Substitutions in a nanobody against a Treponema phosphotransferase IIA component

Target, the mannitol/fructose-specific IIA component (Ntr-type): MVLQQIFSENTIIMNLESESKDELFHEMVQKIVDACPAVDRKAALESLFSREEKMTTGIVYQVAIPHGVMDSIDTACGAVGISKKGIEYGSLDGNAVHYVFMFLFSADDNSGHLKALKELSCLLQKPDFTRKLSDASSPKEVLSLLRDTE

Starting nanobody, numbered sequentially along the chain: QVQLVESGGGLVQAGGSLRLSCTASGRDFRTYDMAWFRQAPGKERDRVSAIFVLFGFTWYHDSVKGRFTISRDNAKNTVYLQMNSLKPEDTAVYYCAAWPFGGDSLTEEGYYWGQGTQVTVSS

Backbone model:
């Protein structure tokens, strides 16, 4: 359960305030920096925007998975954000993003980020997962939904 | 050298079927997401369908839902588009595209494109 190691209650944002991709990256990186002191804010933002510039990480079904690789961290850090109003992200299907899973991966762990993305993809394929996220009332509930139990 | 090569296009009557293939070479595409696009004469290139390998789901444009099926064979580095119940409106050059969504190498490339294969649906 790699996702449980990457996300914590302190990096779960129950209602994102951002309306654009740029605002979103700053809002979520601030949460990560507050929880993971080894993460440098400027380096994290540069890594995330550099990756996003190559190709959007807004996929389908109102989900975005912004991610970056950093030399300066030993373990992955991340944040989960839920937006009730939606974010203008530039997704592949043209829809606003409501569910954001942000990852900062260690450059020294090539297999770990693929495992994290694979675990997330399994959750996203469950028909009720995003509905359960939007219905959650606390960071603890969101974190418990990231367990791949059934 | 990286290449995407489409095949399986042709002329078919309305109501018929075709299966397009896109074979990738020059690199391992098992972690690449792949898609089919199409471009009719005088129109912009539109997305038709996508298959997201790491996330295990597929997407279809509303105009093809229920008629087209995207699939892939990782052992052959090949993605397929099964096109059933074809309509004259499906007439276009069909392009295959691939990109490294789940990979960590942002220095590799953006999208790779094939050269296209013509599909013509007669009434």
């Amino acid at each position: 359960m790699v996702l449980q190691q990457i996300f914590s209650e302190n990096t779960i944002i129950m209602n994102l305030e951002s309306e654009s991709k740029d605002e979103l990256f700053h809002e979520m990186v601030q949460k990560i920096v507050d929880a993971c002191p080894a993460v440098d804010r400027k380096a994290a933002l540069e890594s995330l925007f550099s990756r996003e510039e190559k190709m959007t990480t807004g996929i389908v079904y109102q989900v975005a998975i912004p991610h970056g690789v950093m030399d300066s961290i030993d373990t992955a850090c991340g944040a989960v954000g839920i937006s009730k109003k939606g974010i203008e992200y530039g997704s592949l299907d043209g829809n606003a993003v409501h569910y954001v899973f942000m990852f900062l991966f260690s450059a020294d762990d090539n297999s770990g980020h693929l495992k994290a993305l694979k675990e997330l993809s399994c959750l996203l394929q469950k028909p009720d997962f995003t509905r359960k996220l939007s219905d959650a009332s606390s960071p603890k509930e969101v974190l418990s939904l990231l367990r791949d139990t059934e | 050298q990286v290449q995407l090569v489409e095949s399986g296009g042709g002329l078919v009557q309305a109501g018929g079927s075709l299966r397009l293939s896109c074979t990738a070479s020059g690199r391992d595409f098992r972690t690449y997401d792949m898609a089919w696009f199409r471009q009719a004469p005088g129109k912009e290139r539109d997305r038709v369908s996508a298959i997201f390998v790491l996330f295990g789901f597929t997407w279809y444009h509303d105009s093809v839902k229920g008629r087209f099926t995207i699939s892939r064979d990782n052992a052959k580095n090949t993605v397929y588009l099964q096109m059933n119940s074809l309509k004259p409106e499906d007439t276009a050059v069909y392009y295959c595209a691939a990109w490294p969504f789940g990979g960590d190498s942002l220095t590799e490339e953006g999208y790779y494109w094939g050269q296209g294969t013509q599909v013509t649906v007669s009434s």

The site combined a largely hydrophobic stretch of target loop with a helix. In the starting model, the nanobody's CDR2 reached the target's Ile59, Val60, Tyr61, Ile65 and Leu92, along with helical Leu117 and Ser121, while CDR3 rested on target Met55. All structures and outcomes here were computed, and none was tested experimentally. Each round was compared with the baseline, the best design up to that point.

1. Gly102→Phe/Gly110→Phe, both in CDR3, was predicted to stabilize the complex. Neither glycine had made much contact. In a shifted pose, Phe102 settled against the target's Ile65, His67, Phe105, His113 and Leu117, and Phe110 lay against its Arg51 and Lys54. The rings probably helped by covering nonpolar surface, including the hydrocarbon stems of those basic residues. The pair entered the baseline.

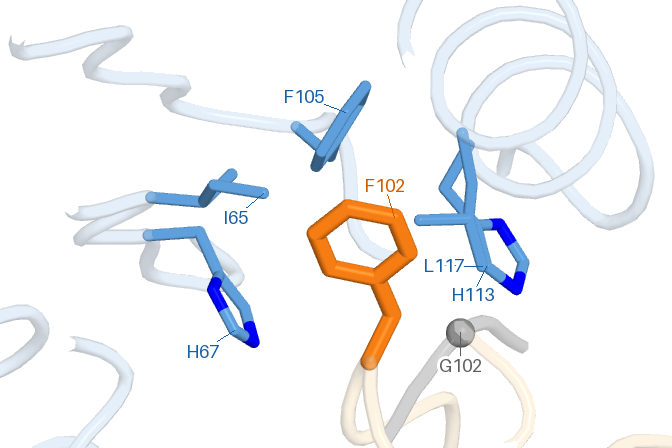
Gly102→Phe near target Ile65, His67, Phe105, His113 and Leu117, with the old binder laid onto the new pose (old side chain gray, new orange, target blue). In every panel, a dashed line is a polar contact in that particular model; the discussion ignores those that don't recur across predictions.

2. Phe52→Tyr/Phe57→Ala in CDR2 lowered predicted affinity. Tyr52 kept target Ile59 and Leu92 and added Met55, but Ala57 only grazed target Ile59 and Val60, which the ring had covered. That lost packing was a plausible cause, although the substitutions were not separated.

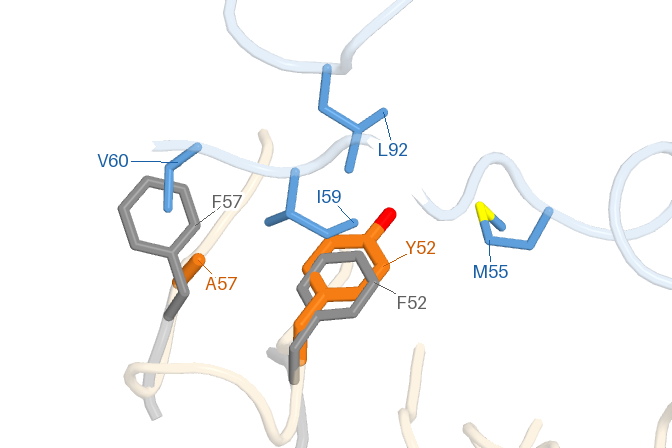
Phe52→Tyr/Phe57→Ala with target Met55, Ile59, Val60 and Leu92.

3. With Asp104→Arg in CDR3, predicted affinity was higher. Aspartate had hardly reached target His113, whereas arginine packed against it. No salt bridge appeared, so reach may have mattered more than charge. Arg104 was carried forward.

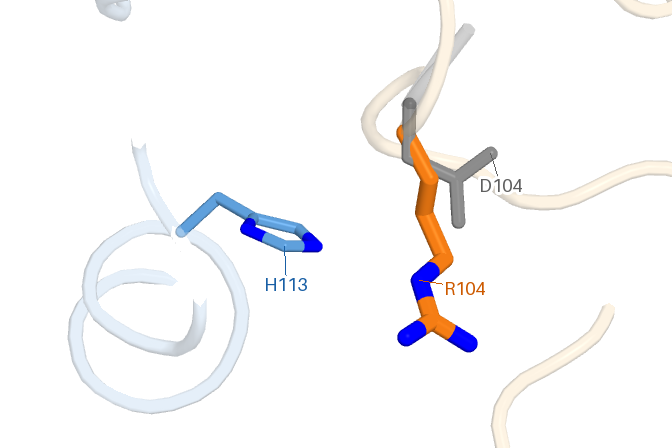
Asp104→Arg beside target His113.

4. Leu54→Ile/Gly103→Asp/Arg104→Ile was predicted to stabilize the complex further. In CDR2, Ile54 kept leucine's contacts and added target Leu120. In CDR3, Asp103 formed a salt bridge with target Lys54 and a backbone hydrogen bond to His67, where glycine had made only glancing contact. Ile104 extended from target His113 to Val69, Phe105 and Asp109. Any of these gains could have contributed, and all three substitutions joined the baseline.

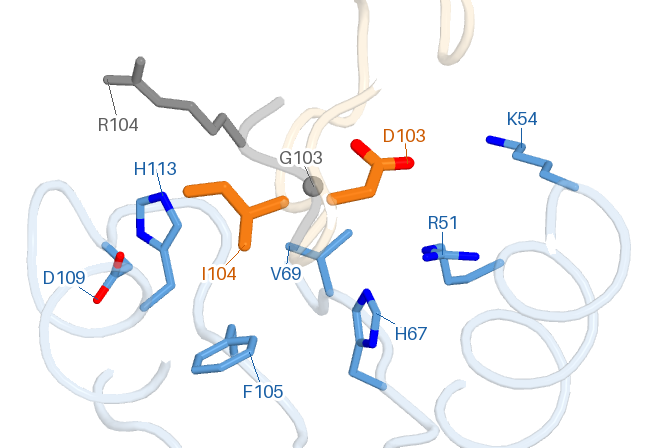
Arg104→Ile and Gly103→Asp among target Arg51, Lys54, His67, Val69, Phe105, Asp109 and His113.

5. Phe110→His was predicted to destabilize the complex severely. Phenylalanine had lain across target Arg51, Lys54 and Met55, and a smaller, more polar ring may have suited that surface poorly. The variant could not be placed with confidence, so this explanation remained tentative.

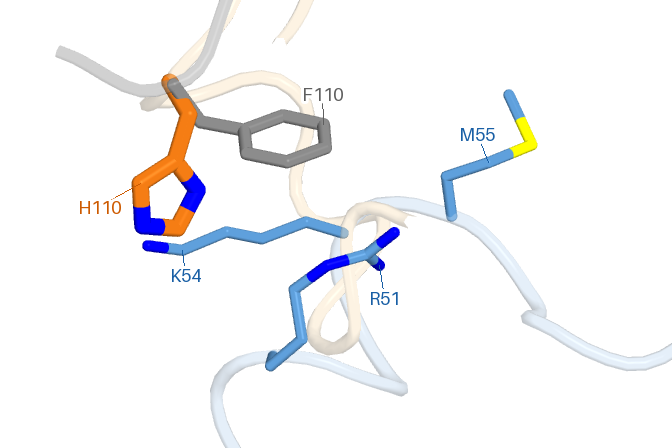
Phe110→His laid onto the earlier design's pose, with target Arg51, Lys54 and Met55.

6. Gly56→Lys/Phe57→Val/Ile104→Leu gave much lower predicted affinity. Lys56, at a previously noncontacting CDR2 position, merely brushed target Gln125. Val57 lost target Ile59, and Leu104 held on to His113 alone. The pose also moved, making the loss hard to assign to any one substitution.

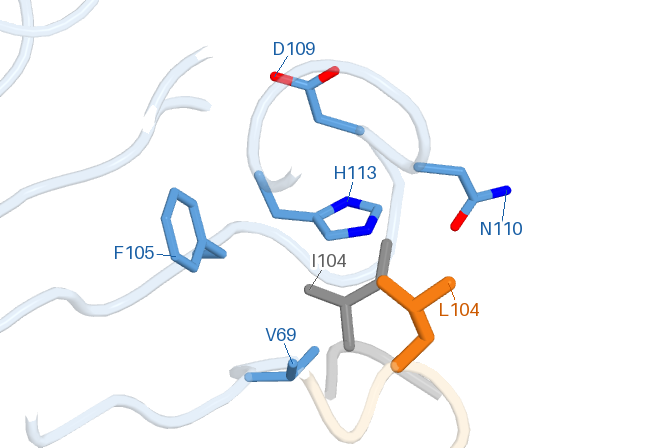
Ile104→Leu with target Val69, Phe105, Asp109, Asn110 and His113.

7. Phe57→Val/Ile104→Leu was predicted to be strongly destabilizing. Leu104 kept most of isoleucine's partners, missing only target Asp109, while Val57 again touched Val60 without Ile59. The lysine at 56 was therefore not needed for a large loss.

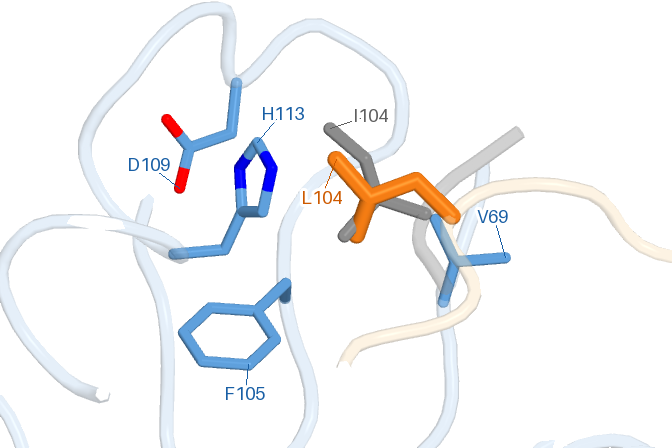
Ile104→Leu against target Val69, Phe105, Asp109 and His113.

8. Phe57→Val alone sharply reduced predicted affinity. Valine retained target Val60 but not Ile59, suggesting that the broad ring was useful for spanning both. This substitution could by itself account for the large losses in rounds 6 and 7. The contacts did not explain why the alanine variant in round 2 had suffered less.

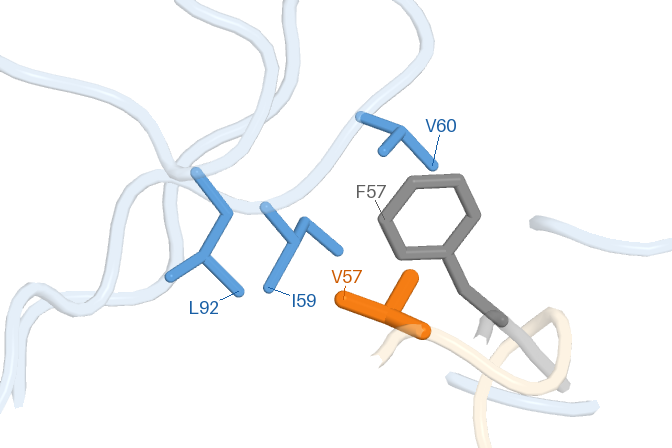
Phe57→Val near target Ile59, Val60 and Leu92.

9. For Gly56→Lys/Phe57→Val, predicted affinity was far below the baseline. Lys56 found no lasting partner. In a shifted pose, Val57 touched target Val60 and Leu92, but both it and the nanobody's Phe52 lost Ile59. The added contact with Leu92 evidently did not make up the deficit.

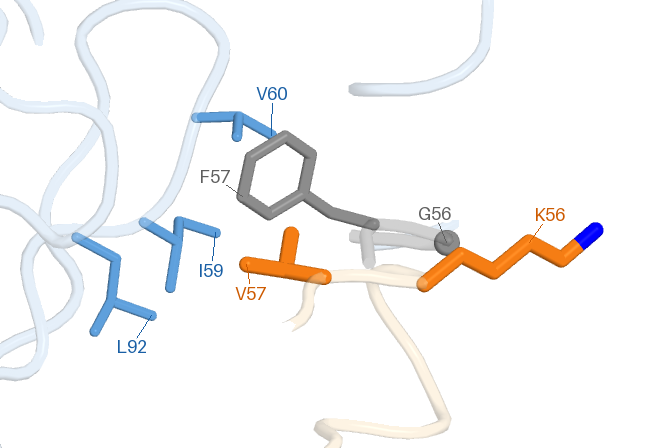
Phe57→Val/Gly56→Lys with target Ile59, Val60 and Leu92.

10. Pro100→Glu/Phe102→Leu/Phe110→Trp, all in CDR3, was predicted to destabilize the complex greatly. Like proline, Glu100 scarcely met target Arg51, and it formed no salt bridge. Leu102 stayed on the target helix but lost Ile65, His67, Phe103 and Phe105, while Trp110 lost Arg51. The pose changed too. Reduced packing at 102 was a likely contributor, though its share was not isolated.

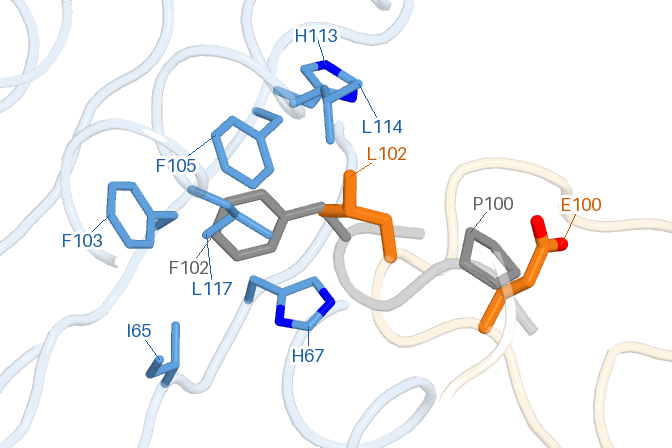
Phe102→Leu and Pro100→Glu with target Ile65, His67, Phe103, Phe105, His113, Leu114 and Leu117.

11. Predicted affinity fell with Phe55→Met/Ile104→Leu. In CDR2, the new methionine kept target Ile59, Val60, Tyr61 and Leu124, but lost Val63, Ile65 and the backbone hydrogen bond to Tyr61. Leu104 retained all of isoleucine's partners. This pointed toward position 55, where a flexible chain may have filled the hydrophobic patch less well than a ring.

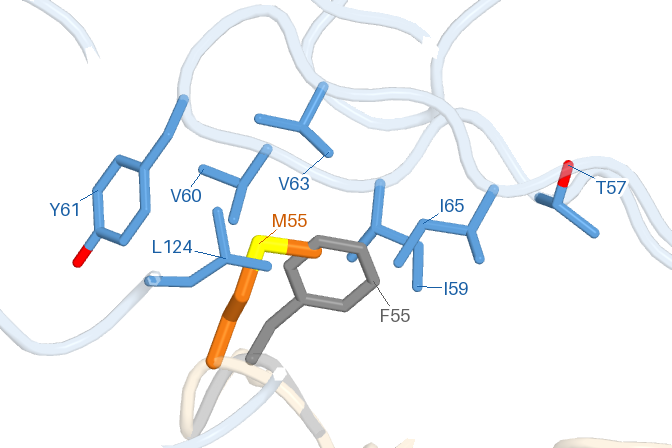
Phe55→Met among target Thr57, Ile59, Val60, Tyr61, Val63, Ile65 and Leu124.

12. Trp99→Phe in CDR3 brought a large predicted destabilization. Both rings packed on target Met55, so the local contact did not explain it. Elsewhere, the nanobody's Thr31, Ile54 and Phe55 lost target Leu114, Leu120 and Val63, respectively. Tryptophan's bulk may have supported the shape of the binding loops.

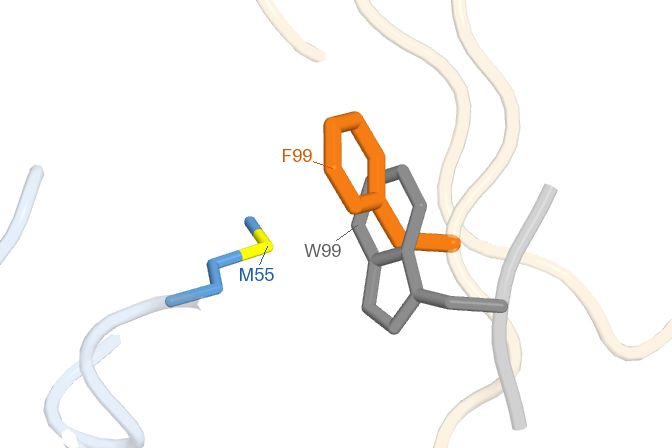
Trp99→Phe beside target Met55.

13. Gly56→Lys/Ile104→Leu left predicted affinity much lower. Lys56 barely reached target Gln125, and Leu104 kept His113 but exchanged Val69, Phe105 and Asp109 for Asn110. The nanobody's Ile54 also lost its packing on target Leu120 and Ser121. Replacing glycine may have strained the CDR2 turn, but neither substitution was tested alone.

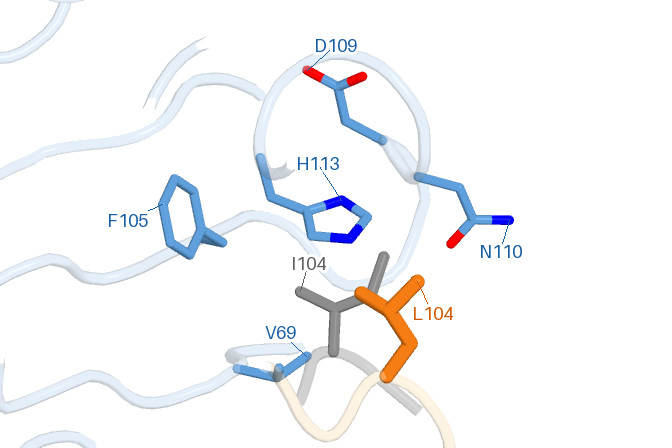
Ile104→Leu near target Val69, Phe105, Asp109, Asn110 and His113.

14. Phe102→Ser was predicted to destabilize the complex markedly. A backbone hydrogen bond to target His113 replaced the ring's extensive packing between strands and helix, and the neighboring nanobody Asp103 lost its hydrogen bond to target His67. Together with round 10, this suggested that the pocket favored a large aromatic side chain.

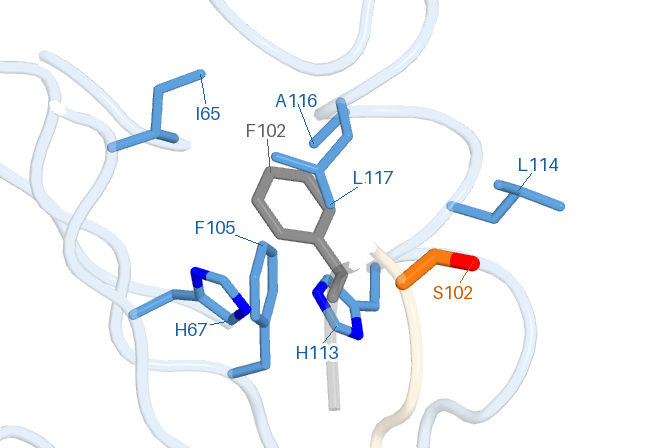
Phe102→Ser with target Ile65, His67, Phe105, His113, Leu114, Ala116 and Leu117.

15. With Phe55→Met/Gly56→Lys/Phe57→Val, predicted affinity dropped steeply. The pose shifted, leaving the new methionine on target Val60 only, Val57 on Leu92 only, and Lys56 without a steady contact. CDR2 had given up much of its hold on the hydrophobic loop, consistent with the earlier replacements of either ring.

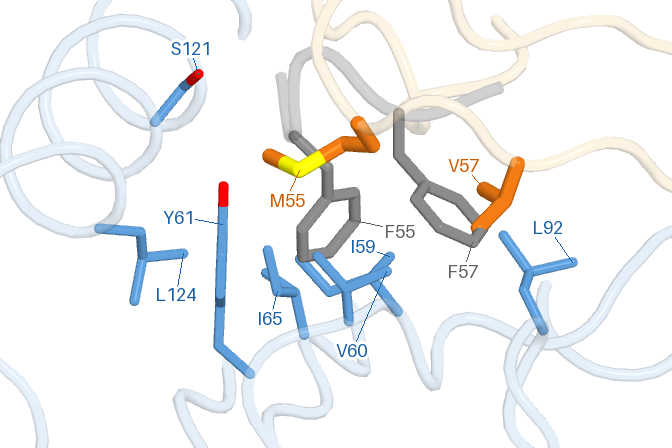
Phe55→Met and Phe57→Val with target Ile59, Val60, Tyr61, Ile65, Leu92, Ser121 and Leu124.

16. Tyr111→Leu in CDR3 was predicted to be highly destabilizing. Tyrosine had hydrogen-bonded to the backbone of target Lys54, which leucine's side chain could not do. Leu111 packed on target Met55 instead, while the nanobody's Arg47 and Phe52 lost that residue. The missing hydrogen bond may have helped position this edge of the interface.

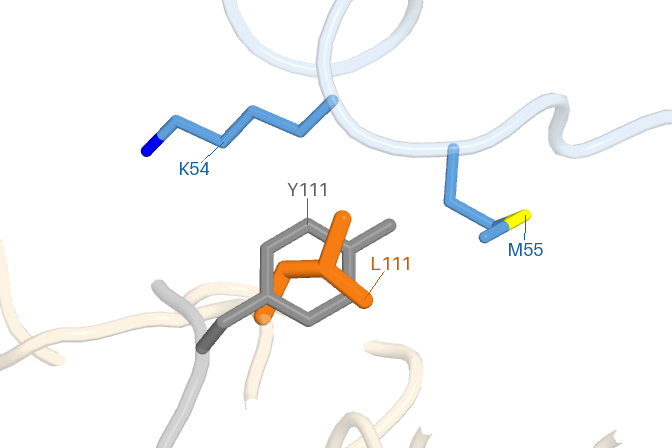
Tyr111→Leu beside target Lys54 and Met55.

The best design came from round 4 and carried Leu54→Ile/Gly102→Phe/Gly103→Asp/Asp104→Ile/Gly110→Phe. Its predicted affinity was far higher than that of the starting nanobody, and its interface was modelled with confidence.

Final nanobody: QVQLVESGGGLVQAGGSLRLSCTASGRDFRTYDMAWFRQAPGKERDRVSAIFVIFGFTWYHDSVKGRFTISRDNAKNTVYLQMNSLKPEDTAVYYCAAWPFFDISLTEEFYYWGQGTQVTVSS

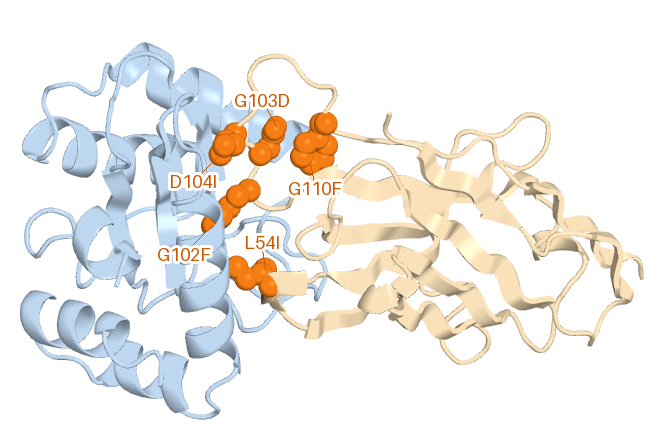
The final complex, with the target pale blue, the nanobody pale orange and side chains that differ from the start as orange spheres.

Against this target, the predictions favored broad hydrophobic packing supported by well-placed polar bonds. In CDR3, they favored Phe102 between the target's strands and helix, Phe110 across target Arg51, Lys54 and Met55, bulky Trp99, and Tyr111 bonded to the target backbone. In CDR2, they favored Phe55 and Phe57 over the target loop around Ile59. Three more residues helped as a group: aliphatic Ile54 on the target helix, acidic Asp103 opposite target Lys54, and branched Ile104 by target Val69 and Phe105.

The predictions argued mainly against replacing these aromatic residues with smaller or more polar ones, even when the change looked conservative. Lys56 and Leu104 also appeared only in variants with lower predicted affinity, but always alongside other substitutions, so the case against them was less certain.